Substitutions in a minibinder against a Sphingomonas Rhs protein

The target is the type IV secretion protein Rhs from an unclassified Sphingomonas.

Target sequence, possibly one domain of the protein: MTDDKNTRLLTIGELREAQWVYGPNIDFKSVIVHRGRYAFWQPATTAMAPDGEVYFPETIYLGDFSITPSAMSLLIHELAHVWQIQSGVWLKMTRLFEGGVYDYGELSLERKLQSYTVEQQASIIADWYLTRHRLKTQHGTASPETYETVVRRALPVKR

Starting binder sequence: MKEEIKEELKKPGLSLEERLDKLFSYVESQKAQGKYPTYEEKKALLEVILGRKLSKSDFSPEGLRSPEFEEKFEKLMEEYKKKQSQ

Structure prediction before any mutation:
């Protein structure tokens, strides 16, 4: 029997939106979405992806985050951590010493995405997704052109 | 810093990954209680795991985000095991 009550794969809608953002840079077949916390110490209002799977506590879990761009941006944020892990970043240790720094201020064309903290990177990608949908960014600011330039350097798609 | 976490981190038979996961879980558990371990406290616990002092160059922001970070710890742990056998 599958464990579909508390785990699932990405929905078709979630996958479509995530593929637009991340393209070939994530292996989506390995992504499991959990209804529940990674551990007892995970705050009830905070998502986490510390091991390459995504954990949404009950209070914030949705069966399909693609229902609105705001909901989808939460999943896009967590998928940045999946991308980081699949790219070889040892996320737990990096996060341990960087702390939870999400705000990136005004995004700089001169900085590579990977020079930001792991949470800032996720914030930048999720905020880019929000700007695509004409919504306000949550952790910093940039022109749409700046977001696209910085993010696509790190997440290249077909030529 | 509690002596209990130091004893858990030093427990024989654990892999490096298991010890580091325990450290991660401890820090996150403290934060969930409104306690925020300092950089120095986290570094001291990592030094307990590795059995040596760590330099500032071991923790450059760029290094922390690189795949080489894990390789660096594996090398340090090998040096630790070598000293333990002697």
């Amino acid at each position: 029997m599958t464990d579909d009550k508390n785990t699932r794969l990405l929905t078709i809608g979630e996958l479509r939106e995530a593929q637009w953002v991340y393209g070939p840079n994530i292996d989506f077949k390995s992504v499991i979405v959990h209804r529940g916390r990674y551990a007892f110490w995970q705050p009830a209002t905070t998502a986490m992806a510390p091991d390459g799977e995504v954990y949404f506590p009950e209070t914030i879990y949705l069966g399909d985050f693609s229902i609105t761009p705001s909901a989808m941006s939460l999943l896009i944020h967590e998928l940045a951590h999946v991308w980081q892990i699949q790219s070889g970043v040892w996320l737990k240790m990096t996060r341990l010493f960087e702390g939870g720094v999400y705000d990136y201020g005004e995004l700089s064309l001169e900085r590579k995405l990977q020079s930001y903290t792991v949470e800032q990177q996720a914030s930048i990608i999720a905020d880019w997704y929000l700007t695509r949908h004409r919504l306000k960014t949550q952790h910093g600011t940039a022109s749409p052109e700046t977001y696209e330039t910085v993010v696509r350097r790190a997440l290249p798609v077909k030529r | 810093m509690k002596e209990e976490i130091k004893e858990e981190l030093k427990k024989p038979g654990l892999s490096l990954e298991e010890r580091l996961d325990k450290l991660f879980s401890y820090v996150e558990s403290q934060k969930a209680q409104g306690k925020y371990p300092t950089y120095e406290e986290k570094k001291a616990l990592l030094e307990v795991i590795l059995g040596r002092k760590l330099s500032k160059s071991d923790f450059s922001p760029e290094g922390l985000r690189s795949p080489e970070f894990e390789e660096k710890f594996e090398k340090l742990m090998e040096e630790y095991k070598k000293k333990q056998s002697q």

Every structure here is a computed model, and every statement about binding is a prediction drawn from it, not a measurement.

The first mutant of the binder, S55P/E70K, is predicted to strengthen binding. Position 55 lies in a loop and has no lasting contact with the target as serine or proline. Position 70, in helix 5, rests against the target's W90 before and after the change. Nearby, the binder's F24 leaves the target's W41 for M93 and L96. Lysine may suit the electron-rich tryptophan ring better than glutamate does, and proline may stiffen the loop, but neither can be credited alone. Both are carried forward.

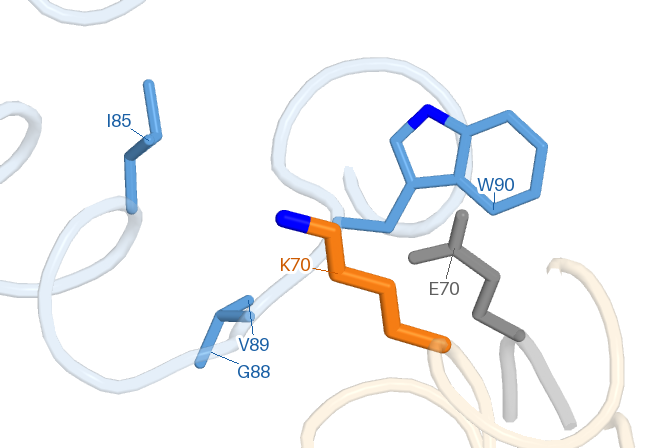
E70K, with the old side chain in gray, the new one in orange and the target's I85, G88, V89 and W90 in blue. Dashes in these pictures mark polar contacts in a single prediction; the text follows the consensus of the predictions, so the two can differ.

F24M/F59L leaves predicted binding about the same and is not kept. In helix 2, F24 touches the target's K92, M93 and L96, whereas methionine reaches only L96. Loop position 59 meets the target's F97 with either side chain. A new salt bridge between the binder's E17 and the target's K92 may help offset what the ring provided.

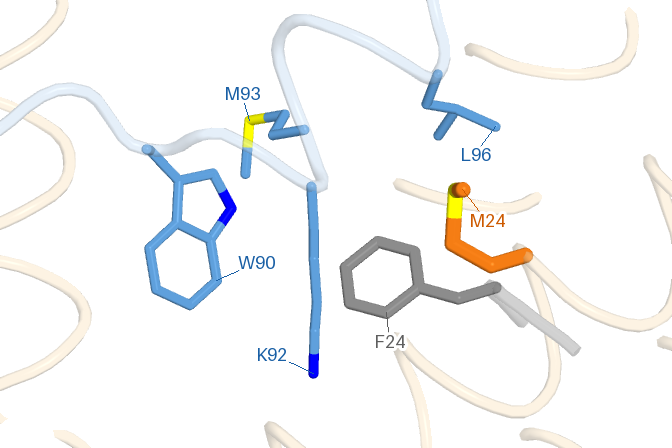
F24M beside the target's W90, K92, M93 and L96.

The mutant S25M/R65S is less likely to bind, by the model, than the best design so far. Methionine at 25 turns a glancing contact with the target's W41 into a fuller one. In helix 4, however, R65 forms a salt bridge with the target's E98 and hydrogen bonds to the backbone of Q114, S115 and Y116, and the short serine keeps none of these. That loss is the likelier cause, although the substitutions are not separated. Both are dropped.

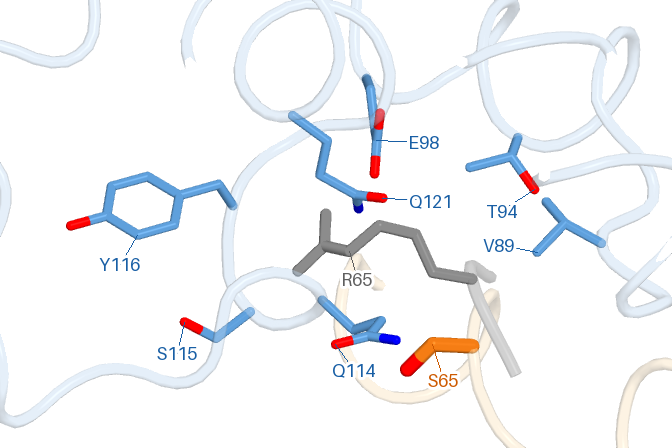
R65S with target residues including E98, Q114, S115 and Y116.

K70L is predicted to destabilize the complex, so lysine stays. Leucine loses the contact with the target's W90, and the binder's F24 slips from the target's M93 and L96 back to W41. A hydrophobic side chain is evidently not enough here; the reach or charge of lysine may be what suits the tryptophan.

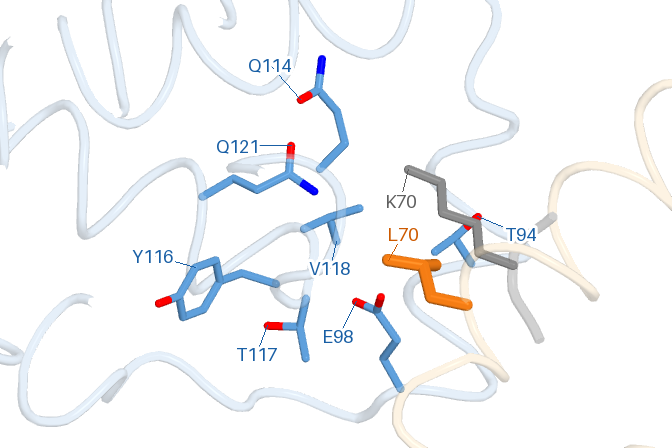
K70L, with the old binder laid onto the new pose, and target residues including T94, E98 and Y116.

With D21F, in helix 2, predicted binding is essentially unchanged. Aspartate forms a salt bridge with the target's K92, while phenylalanine only grazes the target's Y38, A39 and W41. The bridge appears dispensable, or else small gains elsewhere make up for it. The substitution is not kept.

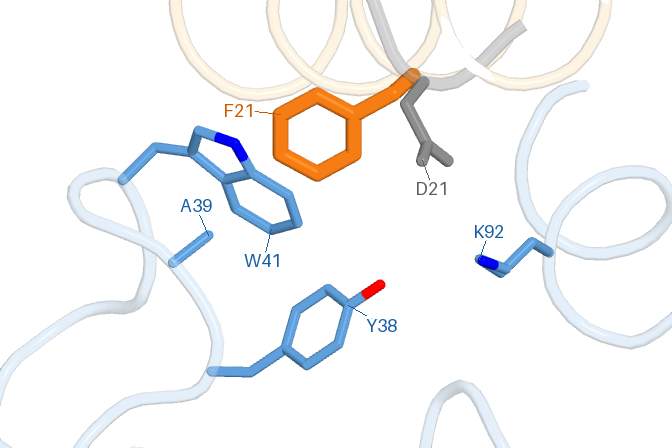
D21F near the target's Y38, A39, W41 and K92.

G63L is predicted to stabilize the complex and joins the best design so far. Neither residue holds a contact with the target, and a few contacts elsewhere disappear, so the contacts do not explain the gain. One possibility is that leucine, a better helix former than glycine, steadies helix 4, which presents the binder's L64 and R65 to the target.

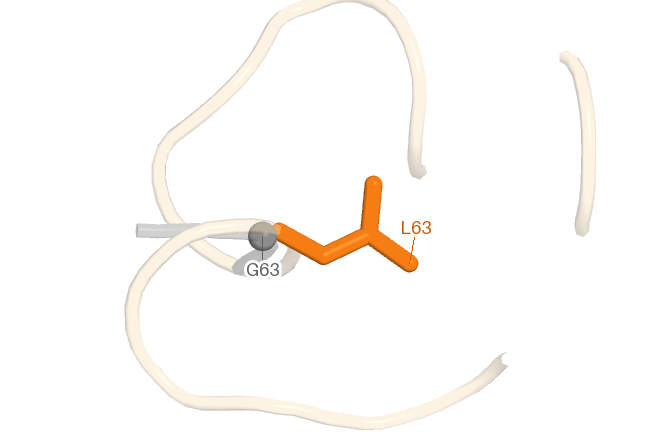
G63L, with no target residue close enough to be drawn.

R65E/K81A is predicted to weaken binding and is set aside. Glutamate at 65 loses the salt bridge to the target's E98 and the hydrogen bonds to the backbone of Q114, S115 and Y116. Position 81, in helix 5, has no steady partner on the target in either form. Suspicion falls on R65E, though this pair cannot establish it.

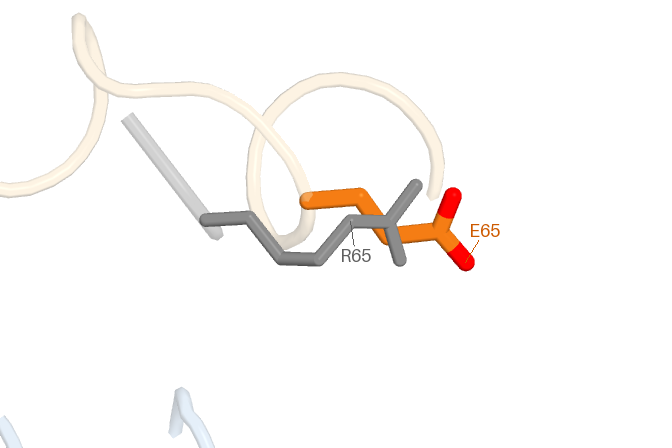
R65E, with the old binder laid onto the new pose and no target residue near enough to show.

K81R makes no appreciable difference to predicted binding and is not retained. It preserves the positive charge at a position where neither side chain engages the target.

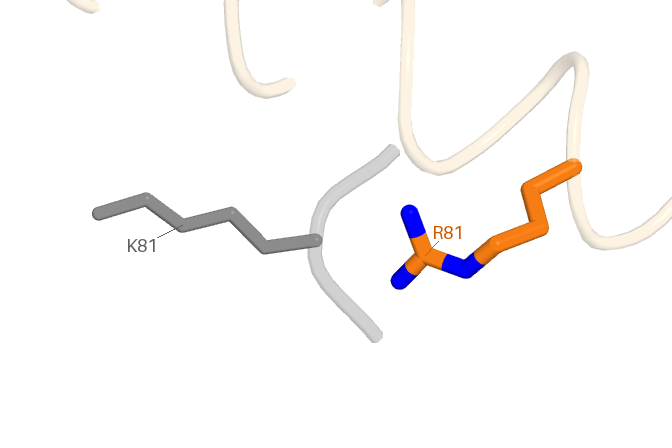
K81R, with the old binder overlaid on the new pose and no target residue within drawing range.

On its own, R65E makes the design less likely to bind, by the model. The arginine's contacts with the target's E98 and the stretch around Y116 vanish, and the binder shifts its pose. This isolates position 65. A carboxylate cannot donate hydrogen bonds to backbone carbonyls as a guanidinium group does, and it carries the same charge as E98, which probably accounts for the result. Arginine stays.

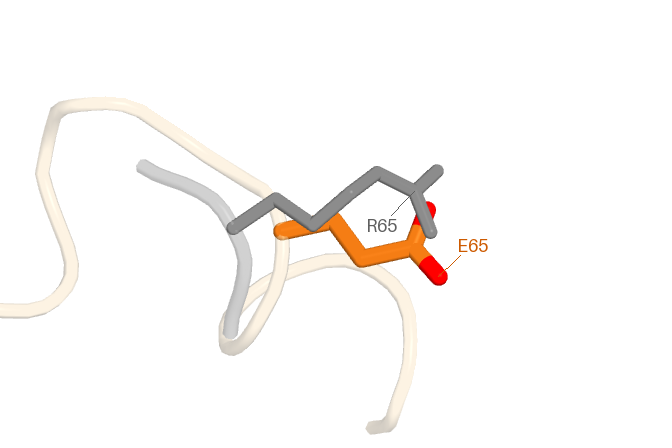
R65E alone, with the old binder laid onto the new pose and no target residue close enough to be drawn.

E28K is predicted to weaken binding greatly and is discarded. In helix 2, E28 lies against the target's W41. With lysine there, the model cannot place the binder reliably, so no new contacts can be read. Repulsion from basic target residues in this region, such as K92 and R95, is a plausible but unconfirmed reason.

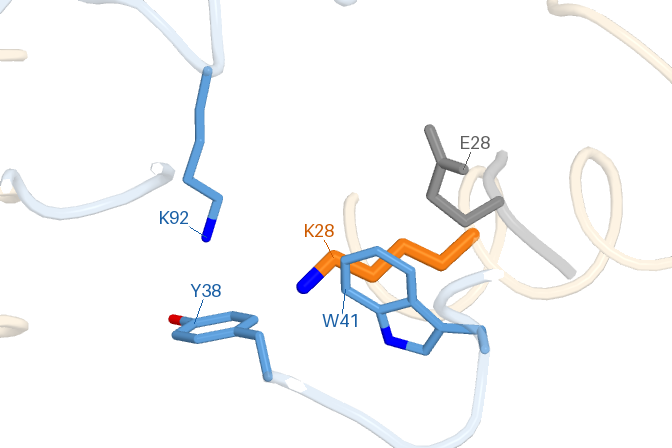
E28K, with the mutant laid onto the earlier design's pose, beside the target's Y38, W41 and K92.

K42A, in helix 3, is predicted to strengthen binding greatly and is carried forward. Lysine lies against the target's L96 and F97 and donates a hydrogen bond to the L96 backbone. Alanine gives up that bond but still touches both residues. Meanwhile the binder's K31 gains hydrogen bonds to the backbone of the target's R95 and E98, and its F24 reaches the target's W90, although its D21 loses the bridge to the target's K92. A small nonpolar side chain probably lets the helices settle around this hydrophobic patch without the cost of burying a charge.

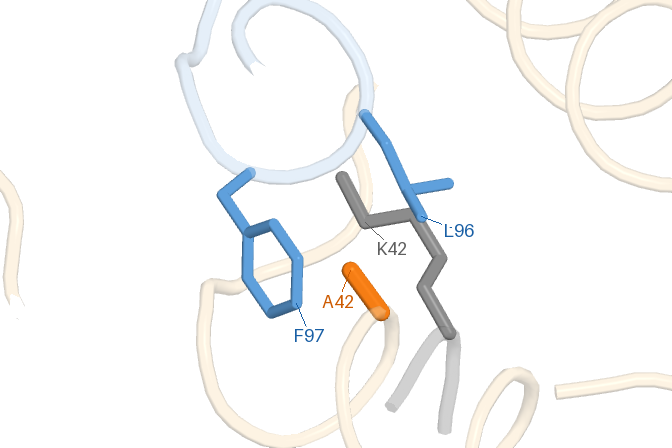
K42A against the target's L96 and F97.

The model expects F24Y to destabilize the complex relative to this new best design. Phenylalanine sits among the target's W90, K92, M93 and L96. Tyrosine keeps K92 but otherwise turns to the target's W41 and P50, and the binder's A42 loses touch with the target's L96. The added hydroxyl may be poorly accommodated in the largely nonpolar site. F24 is retained.

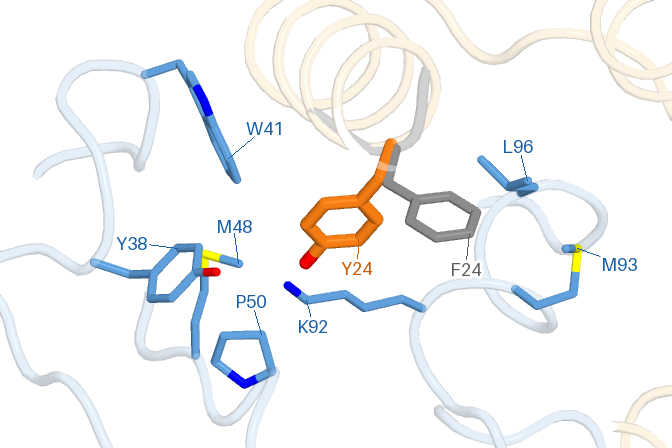
F24Y among target residues including W41, P50, K92, M93 and L96.

Weaker binding is predicted for K31Q, in helix 2, and it is not kept. Glutamine removes a positive charge close to the target's R95 and preserves the hydrogen bond to that residue's backbone, but loses the one to the backbone of E98. A salt bridge from the binder's E28 to the target's R95 also goes. The bonds that lysine supports seem to outweigh the repulsion it brings.

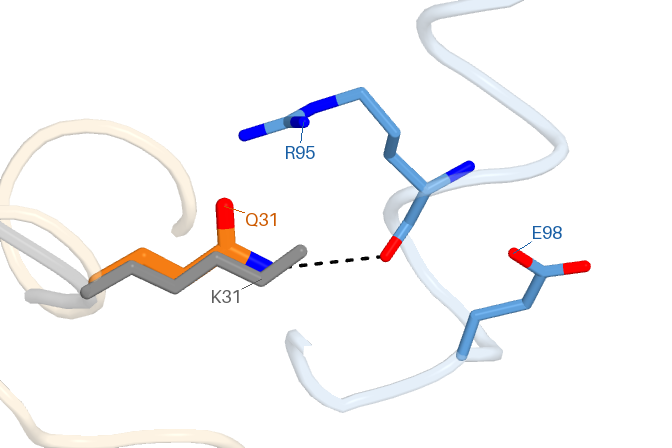
K31Q beside the target's R95 and E98.

The mutant E28K/L46F is far less likely to bind, by the model, and is dropped. Lysine at 28 still touches the target's W41 but cannot form the salt bridge with R95. In helix 3, L46 contacts the target's M93 and F97, whereas the bulkier phenylalanine keeps only F97. The earlier result for E28K suggests that the charge reversal could account for the decline, leaving the effect of L46F unknown.

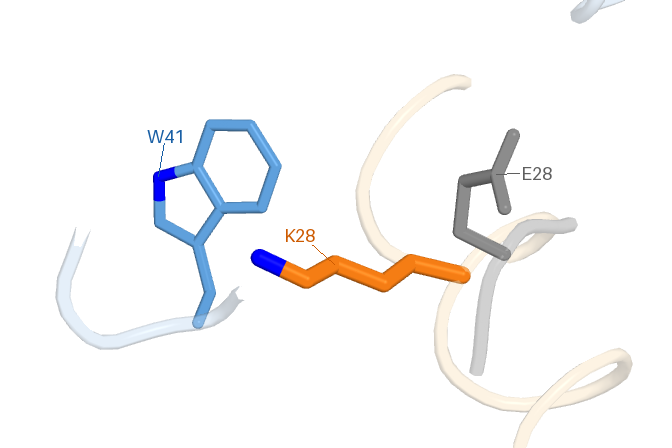
E28K, with the old binder laid onto the new pose, beside the target's W41.

R65E, now made in the design carrying A42, is predicted to destabilize the complex severely. The arginine's salt bridge, backbone hydrogen bonds and packing along the target's Y116, T117 and V118 are replaced by a negative charge close to the target's E98. The improvement at position 42 apparently does nothing to relieve the dependence on R65, and the substitution is rejected.

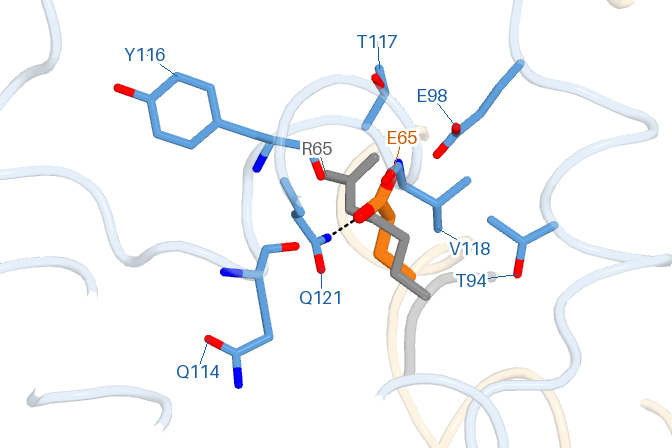
R65E with target residues including E98, Q114, Y116, T117 and V118.

The best design overall carries K42A/S55P/G63L/E70K. It is predicted to bind far more strongly than the starting design, and its interface is modeled with confidence.

Its sequence: MKEEIKEELKKPGLSLEERLDKLFSYVESQKAQGKYPTYEEAKALLEVILGRKLPKSDFSPELLRSPEFKEKFEKLMEEYKKKQSQ

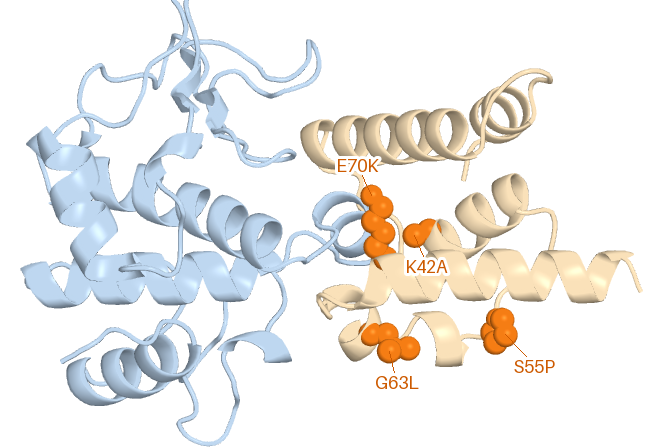
The whole final complex, with the target in pale blue, the binder in pale orange and the side chains that differ from the start as orange spheres.

The predictions favor a binder that covers the target's W90, M93, L96 and F97 with nonpolar side chains. The binder's F24 is central, supported by L20, L23, V27, L46, F69 and F73, and phenylalanine is preferred there over tyrosine. At binder position 42, facing the target's L96 and F97, a small alanine is strongly favored over lysine, even at the price of a hydrogen bond.

Around this core, the predictions favor particular charged residues on the binder: R65 to pair with the target's E98 and bond to its backbone from Q114 to Y116, E28 to meet the target's W41 and R95, K31 to bond to the target's backbone at R95 and E98, and K70 to lie against the target's W90. Leucine is favored over glycine at binder position 63 despite making no lasting contact, while positions 21 and 81 tolerate D21F and K81R. The changes to avoid are, above all, charge reversal at 28 or 65, followed by tyrosine at 24, glutamine at 31 and leucine at 70.